# Swapping side chains on a minibinder for a Bradyrhizobium cyclase domain

The target is an adenylate/guanylate cyclase domain-containing protein from Bradyrhizobium. Its site combines several strands with the face of a neighbouring helix.

Target sequence: MTEQRVQRRLAAILAADVVGYSALMQRAEEATYAEFERLKRELIEPSLSRHEGRLIKTTGDGALAEFASPLAAMRCAVEIQDHLAEGSGPFKLRIGLNLGEVIVRVCPERLPWIA

Starting minibinder, 94 residues: DDDDEEIEEEFEKYIEEIAAAVRGGKTFFIVFTYDEEGLKVTVYVDDGEYDEDGNDDSSNFYFMFEYFTRNSEAEEAFIKFFKRIVDALEANIQ

In silico complex, binder last:
Amino acid sequence: MTEQRVQRRLAAILAADVVGYSALMQRAEEATYAEFERLKRELIEPSLSRHEGRLIKTTGDGALAEFASPLAAMRCAVEIQDHLAEGSGPFKLRIGLNLGEVIVRVCPERLPWIA
Amino acid sequence: DDDDEEIEEEFEKYIEEIAAAVRGGKTFFIVFTYDEEGLKVTVYVDDGEYDEDGNDDSSNFYFMFEYFTRNSEAEEAFIKFFKRIVDALEANIQ
Repeated sequence: MTEQRVQRRLAAILAADVVGYSALMQRAEEATYAEFERLKRELIEPSLSRHEGRLIKTTGDGALAEFASPLAAMRCAVEIQDHLAEGSGPFKLRIGLNLGEVIVRVCPERLPWIA
Repeated sequence: DDDDEEIEEEFEKYIEEIAAAVRGGKTFFIVFTYDEEGLKVTVYVDDGEYDEDGNDDSSNFYFMFEYFTRNSEAEEAFIKFFKRIVDALEANIQ
């Protein structure tokens, strides 16, 4: 098996979570849950798909996604925040990007290189 | 304006140090928060080599880049800044 060129690149992990989610749940649990589910379905997931993000998981108060391109992750984060600022919903998001080195090729299962 | 020049000078001041830290396998990450004052961006590099007594490791770089209003100019400057960081890092990990 001939090797390909191994290239080291940066990938990004996008983490979004709701500011003050616990307090919102204490105040109005059912409405908060329904509104955040709508936010995930109608804003977060479409924005991830548009910017080629891969959803890793969602939690009650957040979402975690990976991107092969840090710039795409950045554009996704800005787009999500812009849409939130234009809307009148009750949520504010904190979005973080973590940049990590990955090797571009087929990865064996014994090397979990994604952070 | 003067704020733009200060940001560029601070970026250039640290870009070579960031690149050296990345070649050493240091952690690099960016945190974004959006609140009623606008978008706040914090960028730092952590080499993970702290003395327990808080000896300040010169490999830890912290700087702030803030925008108070949402508009296309602020977003463009932000993306341009981020792209410069990504480009510098990728050039140094080959």

The binder lays its first strand along target residues 94–99, and its second helix against target residues including L10, P70, L71 and M74. All structures and binding effects here are a prediction model's plausible guesses rather than measurements. Each mutant swaps binder residues in the template, the best design so far.

## 1. Is F78->W/F82->H/K83->Y beneficial, detrimental or neutral?

Strongly detrimental, by prediction. In the template, these second-helix positions cover target P70, L71, M74 and L99, with binder F82 touching all four. The mutant has no reliable pose. Polar histidine may suit that oily patch poorly, though any of the swaps could contribute.

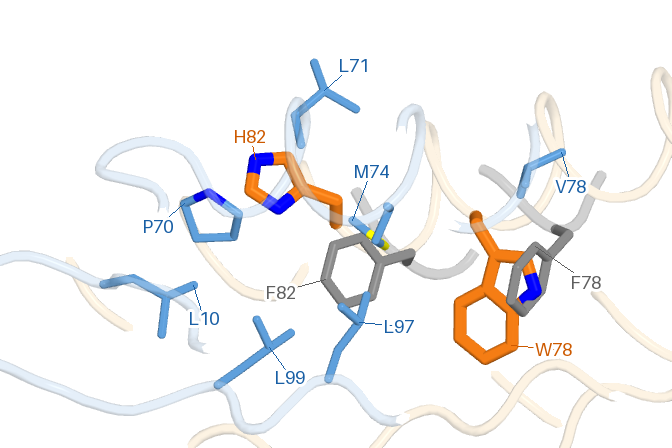
F82->H and F78->W near target P70, L71, M74 and L99, with old side chains gray, new ones orange and target residues blue. Dashes in these pictures mark polar contacts in a single prediction; a bond that most other predictions lack is treated as absent in the text.

## 2. Would you expect E36->Q/V86->M/E90->L to loosen the binder's hold?

Yes, the modelled hold loosens greatly, and no convincing pose remains. Binder loop residue E36 has no steady contact, but V86 rests on target P70 and E90 hydrogen-bonds to the target's L10 backbone. Leucine cannot make that side-chain bond, and methionine may crowd the proline.

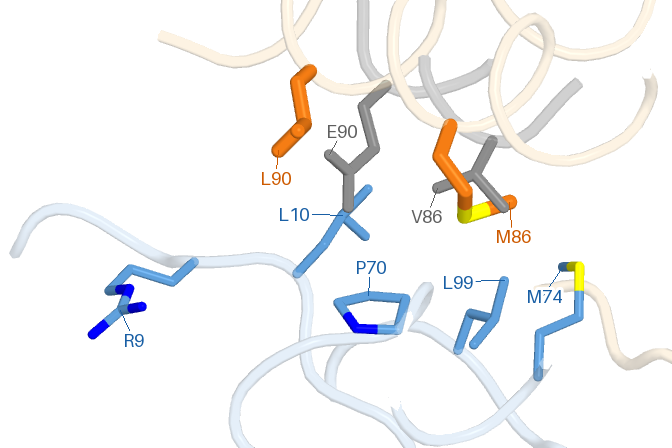
V86->M and E90->L beside target R9, L10 and P70.

## 3. Should I worry about V31->Y/F78->M?

No, predicted binding is about the same. On the binder's strand, valine only grazes target I95, whereas tyrosine lies against N98. On the helix, methionine merely brushes target M74, which phenylalanine contacts properly. Gain and loss may cancel, and the template stays.

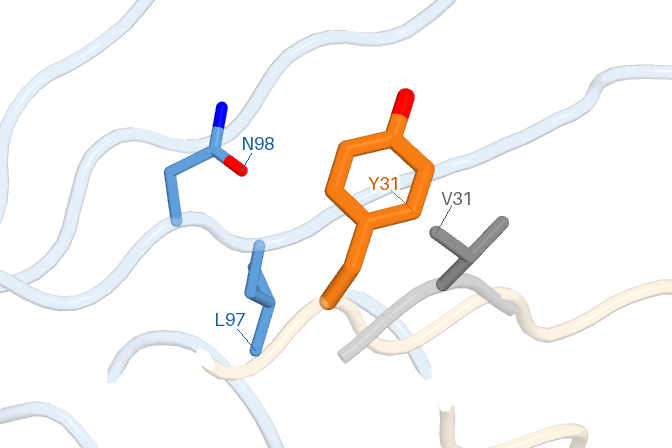
V31->Y beside target L97 and N98.

## 4. Does E75->D/L89->F/I93->M bind more tightly than the template?

No, computed binding is essentially unchanged. Binder F89 reaches target L99 as well as L10, M93 keeps isoleucine's partners, and D75 leaves target V78 while remaining near like-charged D82. Binder F28 and E90 lose contacts, perhaps offsetting the extra packing. Nothing is carried forward.

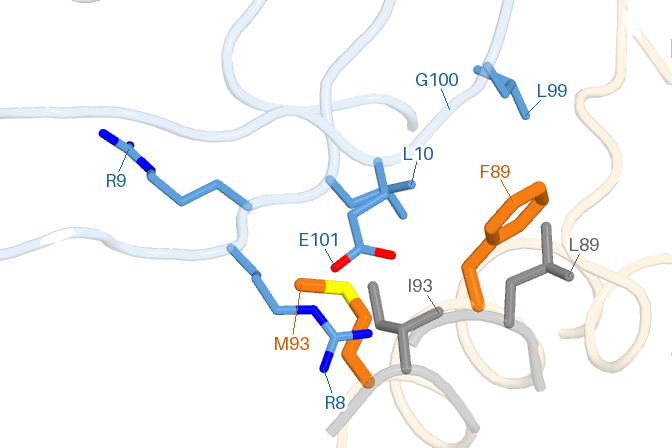
I93->M and L89->F near target R8, R9, L10, L99 and E101.

## 5. Is R70->M/F82->Y/L89->Y likely to make the binder stickier?

No, it is predicted to be far less sticky, with no dependable pose. Binder loop residue R70 has no steady partner, but F82 and L89 sit on nonpolar target side chains. The tyrosines may bury hydroxyls with nothing to bond to.

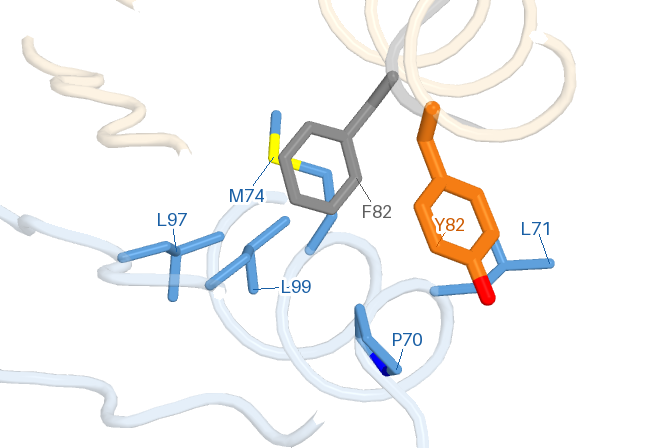
F82->Y among target P70, L71, M74, L97 and L99.

## 6. Which label suits F32->L/F78->Q: beneficial, detrimental or neutral?

Detrimental, in the prediction. Binder L32 keeps the backbone pairing with target I95 and gains contacts with A77 and Q81, but no longer nestles against M74 or I95. Binder Q78 also leaves target M74. Uncovering that methionine from two sides is a plausible cost.

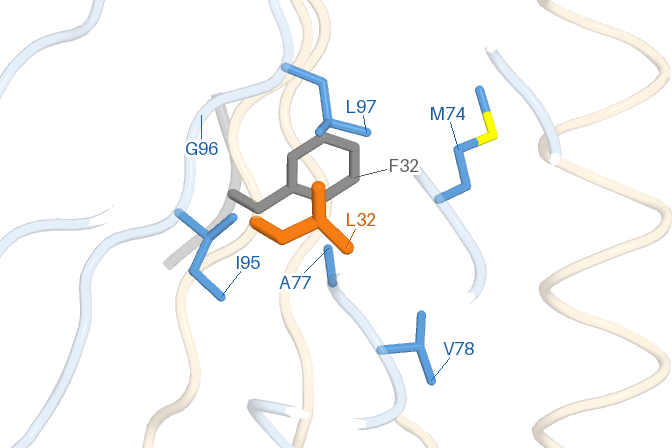
F32->L near target M74, A77, I95 and L97.

## 7. Would V31->A/F78->Y/V86->T weaken the grip on the target?

Yes, the expected grip weakens and the pose becomes uncertain. Alanine trims a binder residue that hardly touches the target. The other swaps add hydroxyls where binder F78 meets target M74 and V86 meets P70, surfaces that probably prefer hydrocarbon.

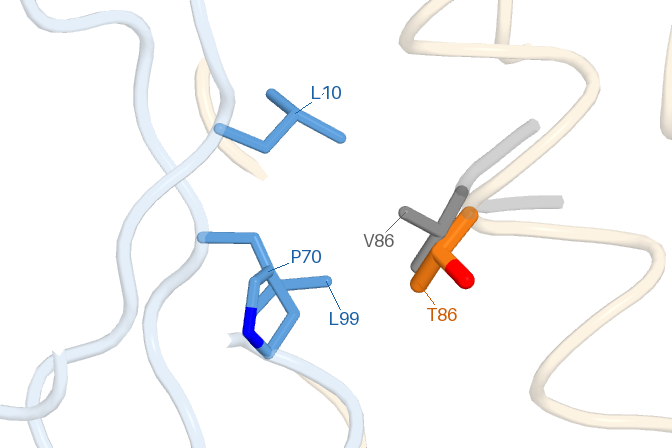
V86->T near target L10, P70 and L99.

## 8. Is E36->G/E75->L/F82->L cause for concern?

Yes, binding is predicted to worsen, and no trustworthy pose emerges. Binder L75 removes a negative charge near target D82, which ought to help. However, leucine may underfill the space occupied by binder F82, and glycine may loosen the loop.

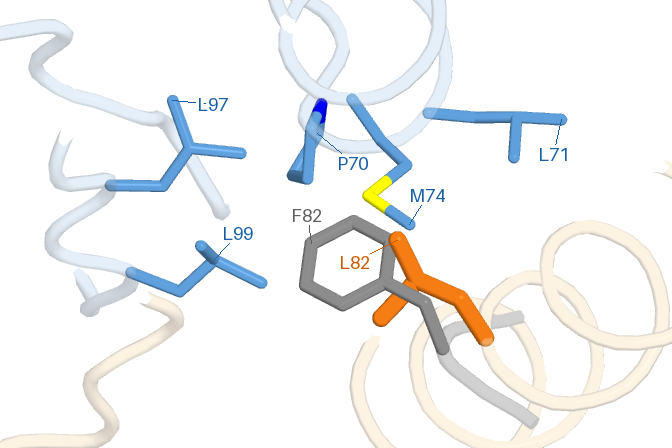
F82->L among target P70, L71, M74, L97 and L99.

## 9. Compared with the template, does F82->L/E90->M bind more tightly?

No, modelled binding is much weaker, again without a settled pose. The binder gives up both the ring over the target's P70–M74 patch and the carboxylate bonded to its L10 backbone. Two losses now share F82->L, which implicates that swap without isolating it.

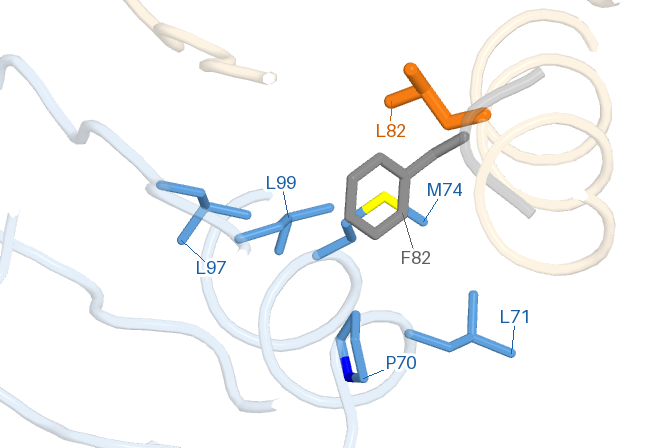
F82->L with target P70, L71, M74, L97 and L99 around it.

## 10. Should E8->Y/I15->F make the binder stickier?

Yes, it is predicted to be stickier, and this mutant becomes the template. Both positions lie in the binder's first helix, with no steady target contact before or after. Binder E90 newly touches target R9, but the contacts do not really explain the gain. The rings might steady the binder's own fold.

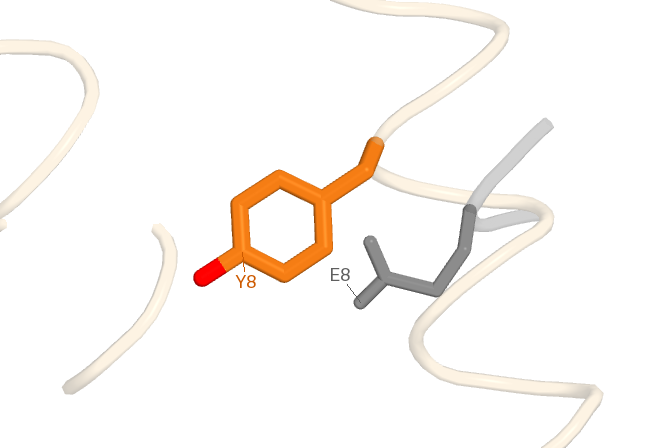
E8->Y, with no target residue close enough to draw.

## 11. Would you call F78->I/I79->Q beneficial, detrimental or neutral?

Detrimental, as computed. Binder I78 still meets target M74, but Q79 only skims R75, against which isoleucine sits snugly. Binder I30, F32 and L39 also lose nonpolar contacts, suggesting that changes on the helix unsettle the strands beside it.

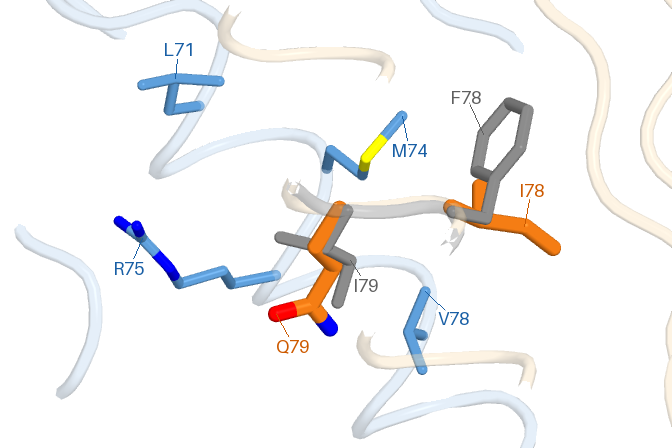
I79->Q and F78->I near target L71, M74, R75 and V78.

## 12. Do you expect V22->Y/F28->T/V31->K to loosen the hold?

Yes, the predicted hold is far looser, and the pose shifts. Binder T28 loses phenylalanine's packing and backbone bond with target L99. Binder K31 leaves target R94, possibly repelled by its positive charge, while position 22 remains marginal. The strand pairing seems disturbed.

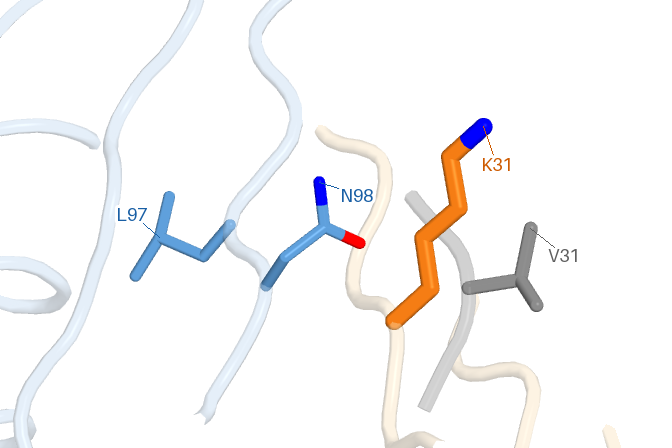
V31->K near target L97 and N98, with the old binder laid onto the new pose.

## 13. Need I worry about F28->D/I30->A?

Yes, binding is expected to suffer. Binder D28 loses target L99, and A30 loses M74. The strand slips by two residues: binder position 30 pairs with target L99 instead of L97, and F32 now pairs with L97. Large nonpolar side chains probably help hold this alignment.

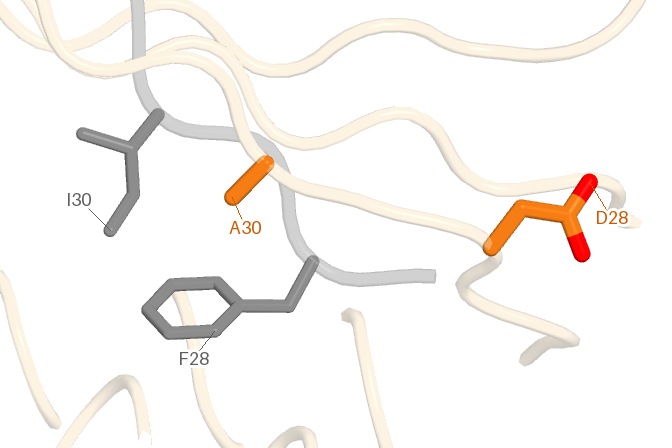
I30->A and F28->D, with the old binder laid onto the new pose and no target residue close enough to draw.

## 14. Is binding tighter with F32->K/E75->L/E90->R than with the template?

No, computed binding is far weaker, with no credible pose. Binder F32 sits among target M74, A77, V78, I95 and L97, where burying a lysine should be costly. Binder R90 also brings positive charge toward target R9. Removing the binder's E75 charge does not rescue the combination.

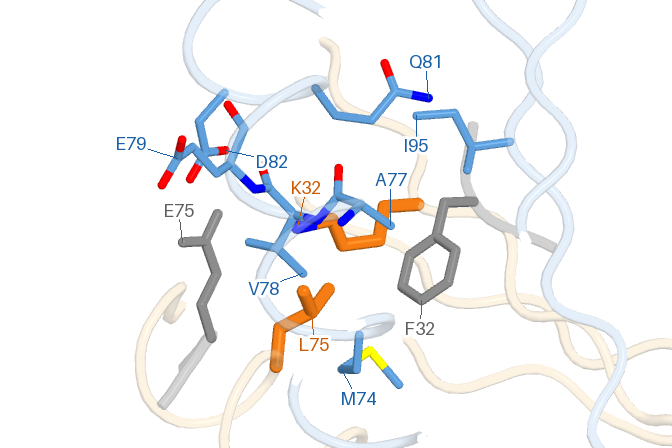
F32->K and E75->L near target M74, V78, D82 and I95, with the mutant laid onto the template's pose.

## 15. Is the binder likely to be stickier with A19->R/T27->K/I30->L?

Yes, stickier by prediction, and all three swaps are carried forward. The contacts do not show why. Binder R19 has no steady partner, K27 loses threonine's contact with target L99, and L30 keeps its backbone bond to L97 but leaves M74.

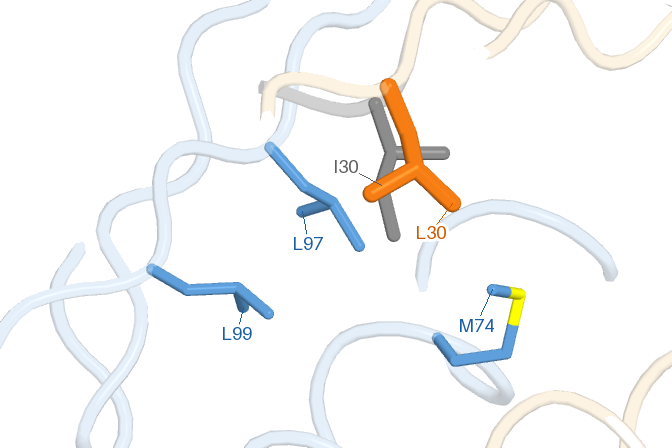
I30->L near target M74, L97 and L99.

## 16. How would you label F29->Q/L30->F/T33->E: beneficial, detrimental or neutral?

Beneficial in the model, making this the new template. Binder Q29 trades broader packing for a hydrogen bond to target N98, F30 covers M74 and L99, and E33 adds a salt bridge to R94. Side chains alternate sides along a strand, so the ring joins the oily cluster while the polar pair meets polar partners. Each may contribute.

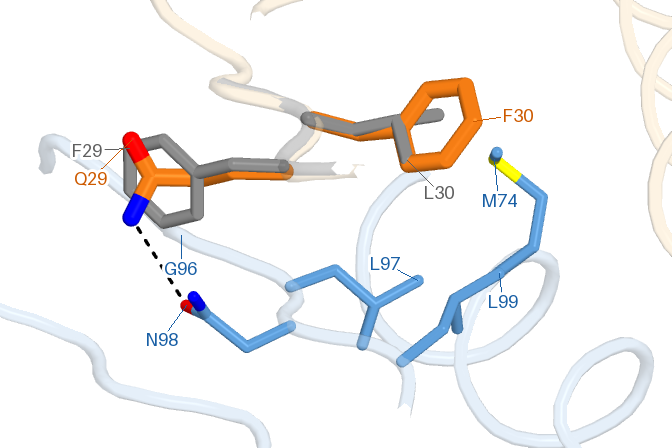
L30->F and F29->Q beside target M74, L97, N98 and L99.

## 17. Would R23->G/F30->L slacken the binder's hold?

Yes, the expected hold slackens sharply, leaving no reliable pose. The binder loses the ring covering target M74 and L99. Yet leucine serves at this position in an earlier template, so glycine may share the blame by destabilizing the binder's first helix, although R23 has no steady target contact.

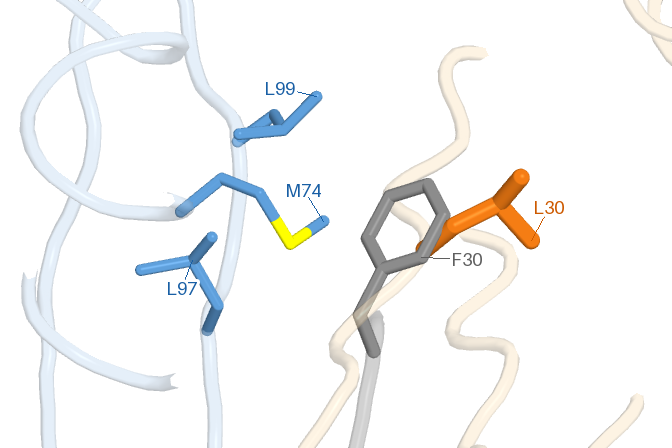
F30->L near target M74, L97 and L99, with the mutant laid onto the template's pose.

## 18. Should Y34->Q/G54->E worry me?

No, it seems to leave predicted binding alone. At the strand's end, binder Y34 hydrogen-bonds to target D82. Glutamine bonds to the target's Q81 backbone instead and still touches A85, apparently a fair trade. Binder loop position 54 makes no steady contact, and the template stays.

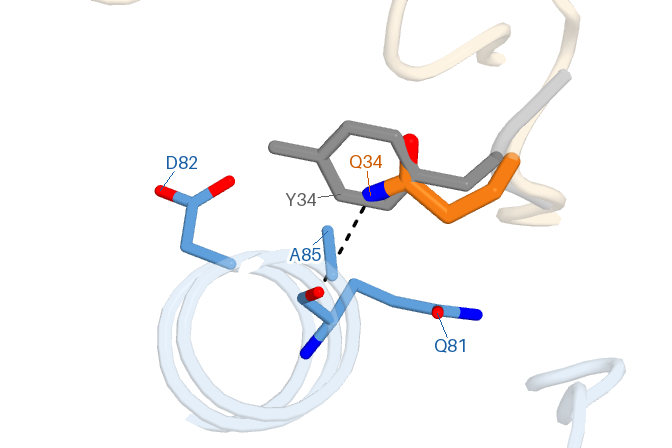
Y34->Q beside target Q81, D82 and A85.

## 19. Does Q29->N/Y34->F/L89->H bind more tightly than the template?

No, predicted binding is much weaker. The shorter binder N29 loses target N98, F34 lacks the hydroxyl that bonds to D82, and H89 sets a polar ring against L10. Binder F28 and F32 lose backbone bonds too. New contacts, including a salt bridge from binder E36 to target K92, apparently cannot compensate.

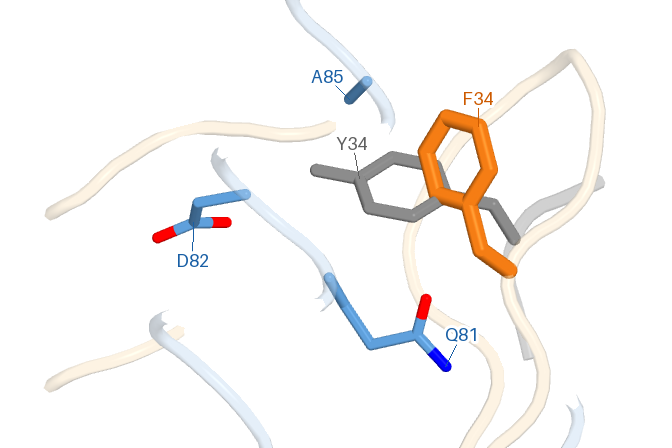
Y34->F beside target Q81, D82 and A85.

## What does this target want from a binder?

The best design is mutant 16, with a confidently modelled interface and far better predicted binding than the start. Overall it carries E8->Y/I15->F/A19->R/T27->K/F29->Q/I30->F/T33->E.

Final sequence: DDDDEEIYEEFEKYFEEIRAAVRGGKKFQFVFEYDEEGLKVTVYVDDGEYDEDGNDDSSNFYFMFEYFTRNSEAEEAFIKFFKRIVDALEANIQ

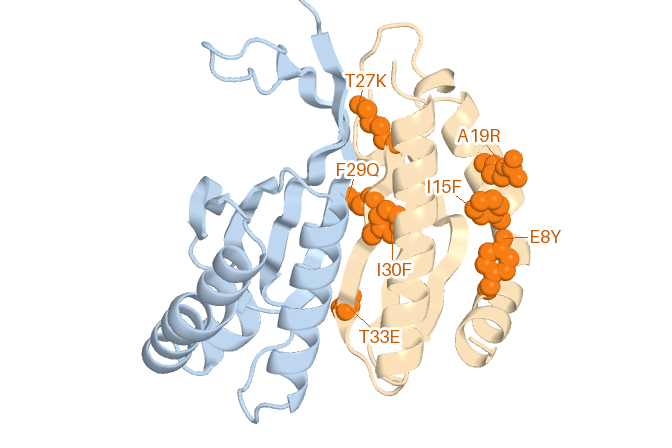
The whole final complex, with the target pale blue, the binder pale orange and side chains that differ from the start as orange spheres.

The predictions favor a binder strand whose positions 28, 30 and 32 pair backbones with target L99, L97 and I95, with phenylalanine at all three. Polar partners belong alongside: binder Q29 for target N98, E33 for R94, and a hydrogen-bonding tyrosine or glutamine at 34 near Q81 and D82.

On the binder's second helix, they favor F82 over target P70, L71 and M74, flanked by nonpolar side chains at 78, 79 and 86. Binder positions 89 and 93 accept different hydrophobic residues against target L10, and every mutant replacing E90 there fares much worse.

The predictions argue against shrinking the binder's rings at 28, 32 and 82, placing charges or hydroxyls on the target's oily patch, and possibly putting glycine in a helix. Residues away from the interface also appear to matter. Because every mutant combines swaps, these preferences for individual positions remain inferences.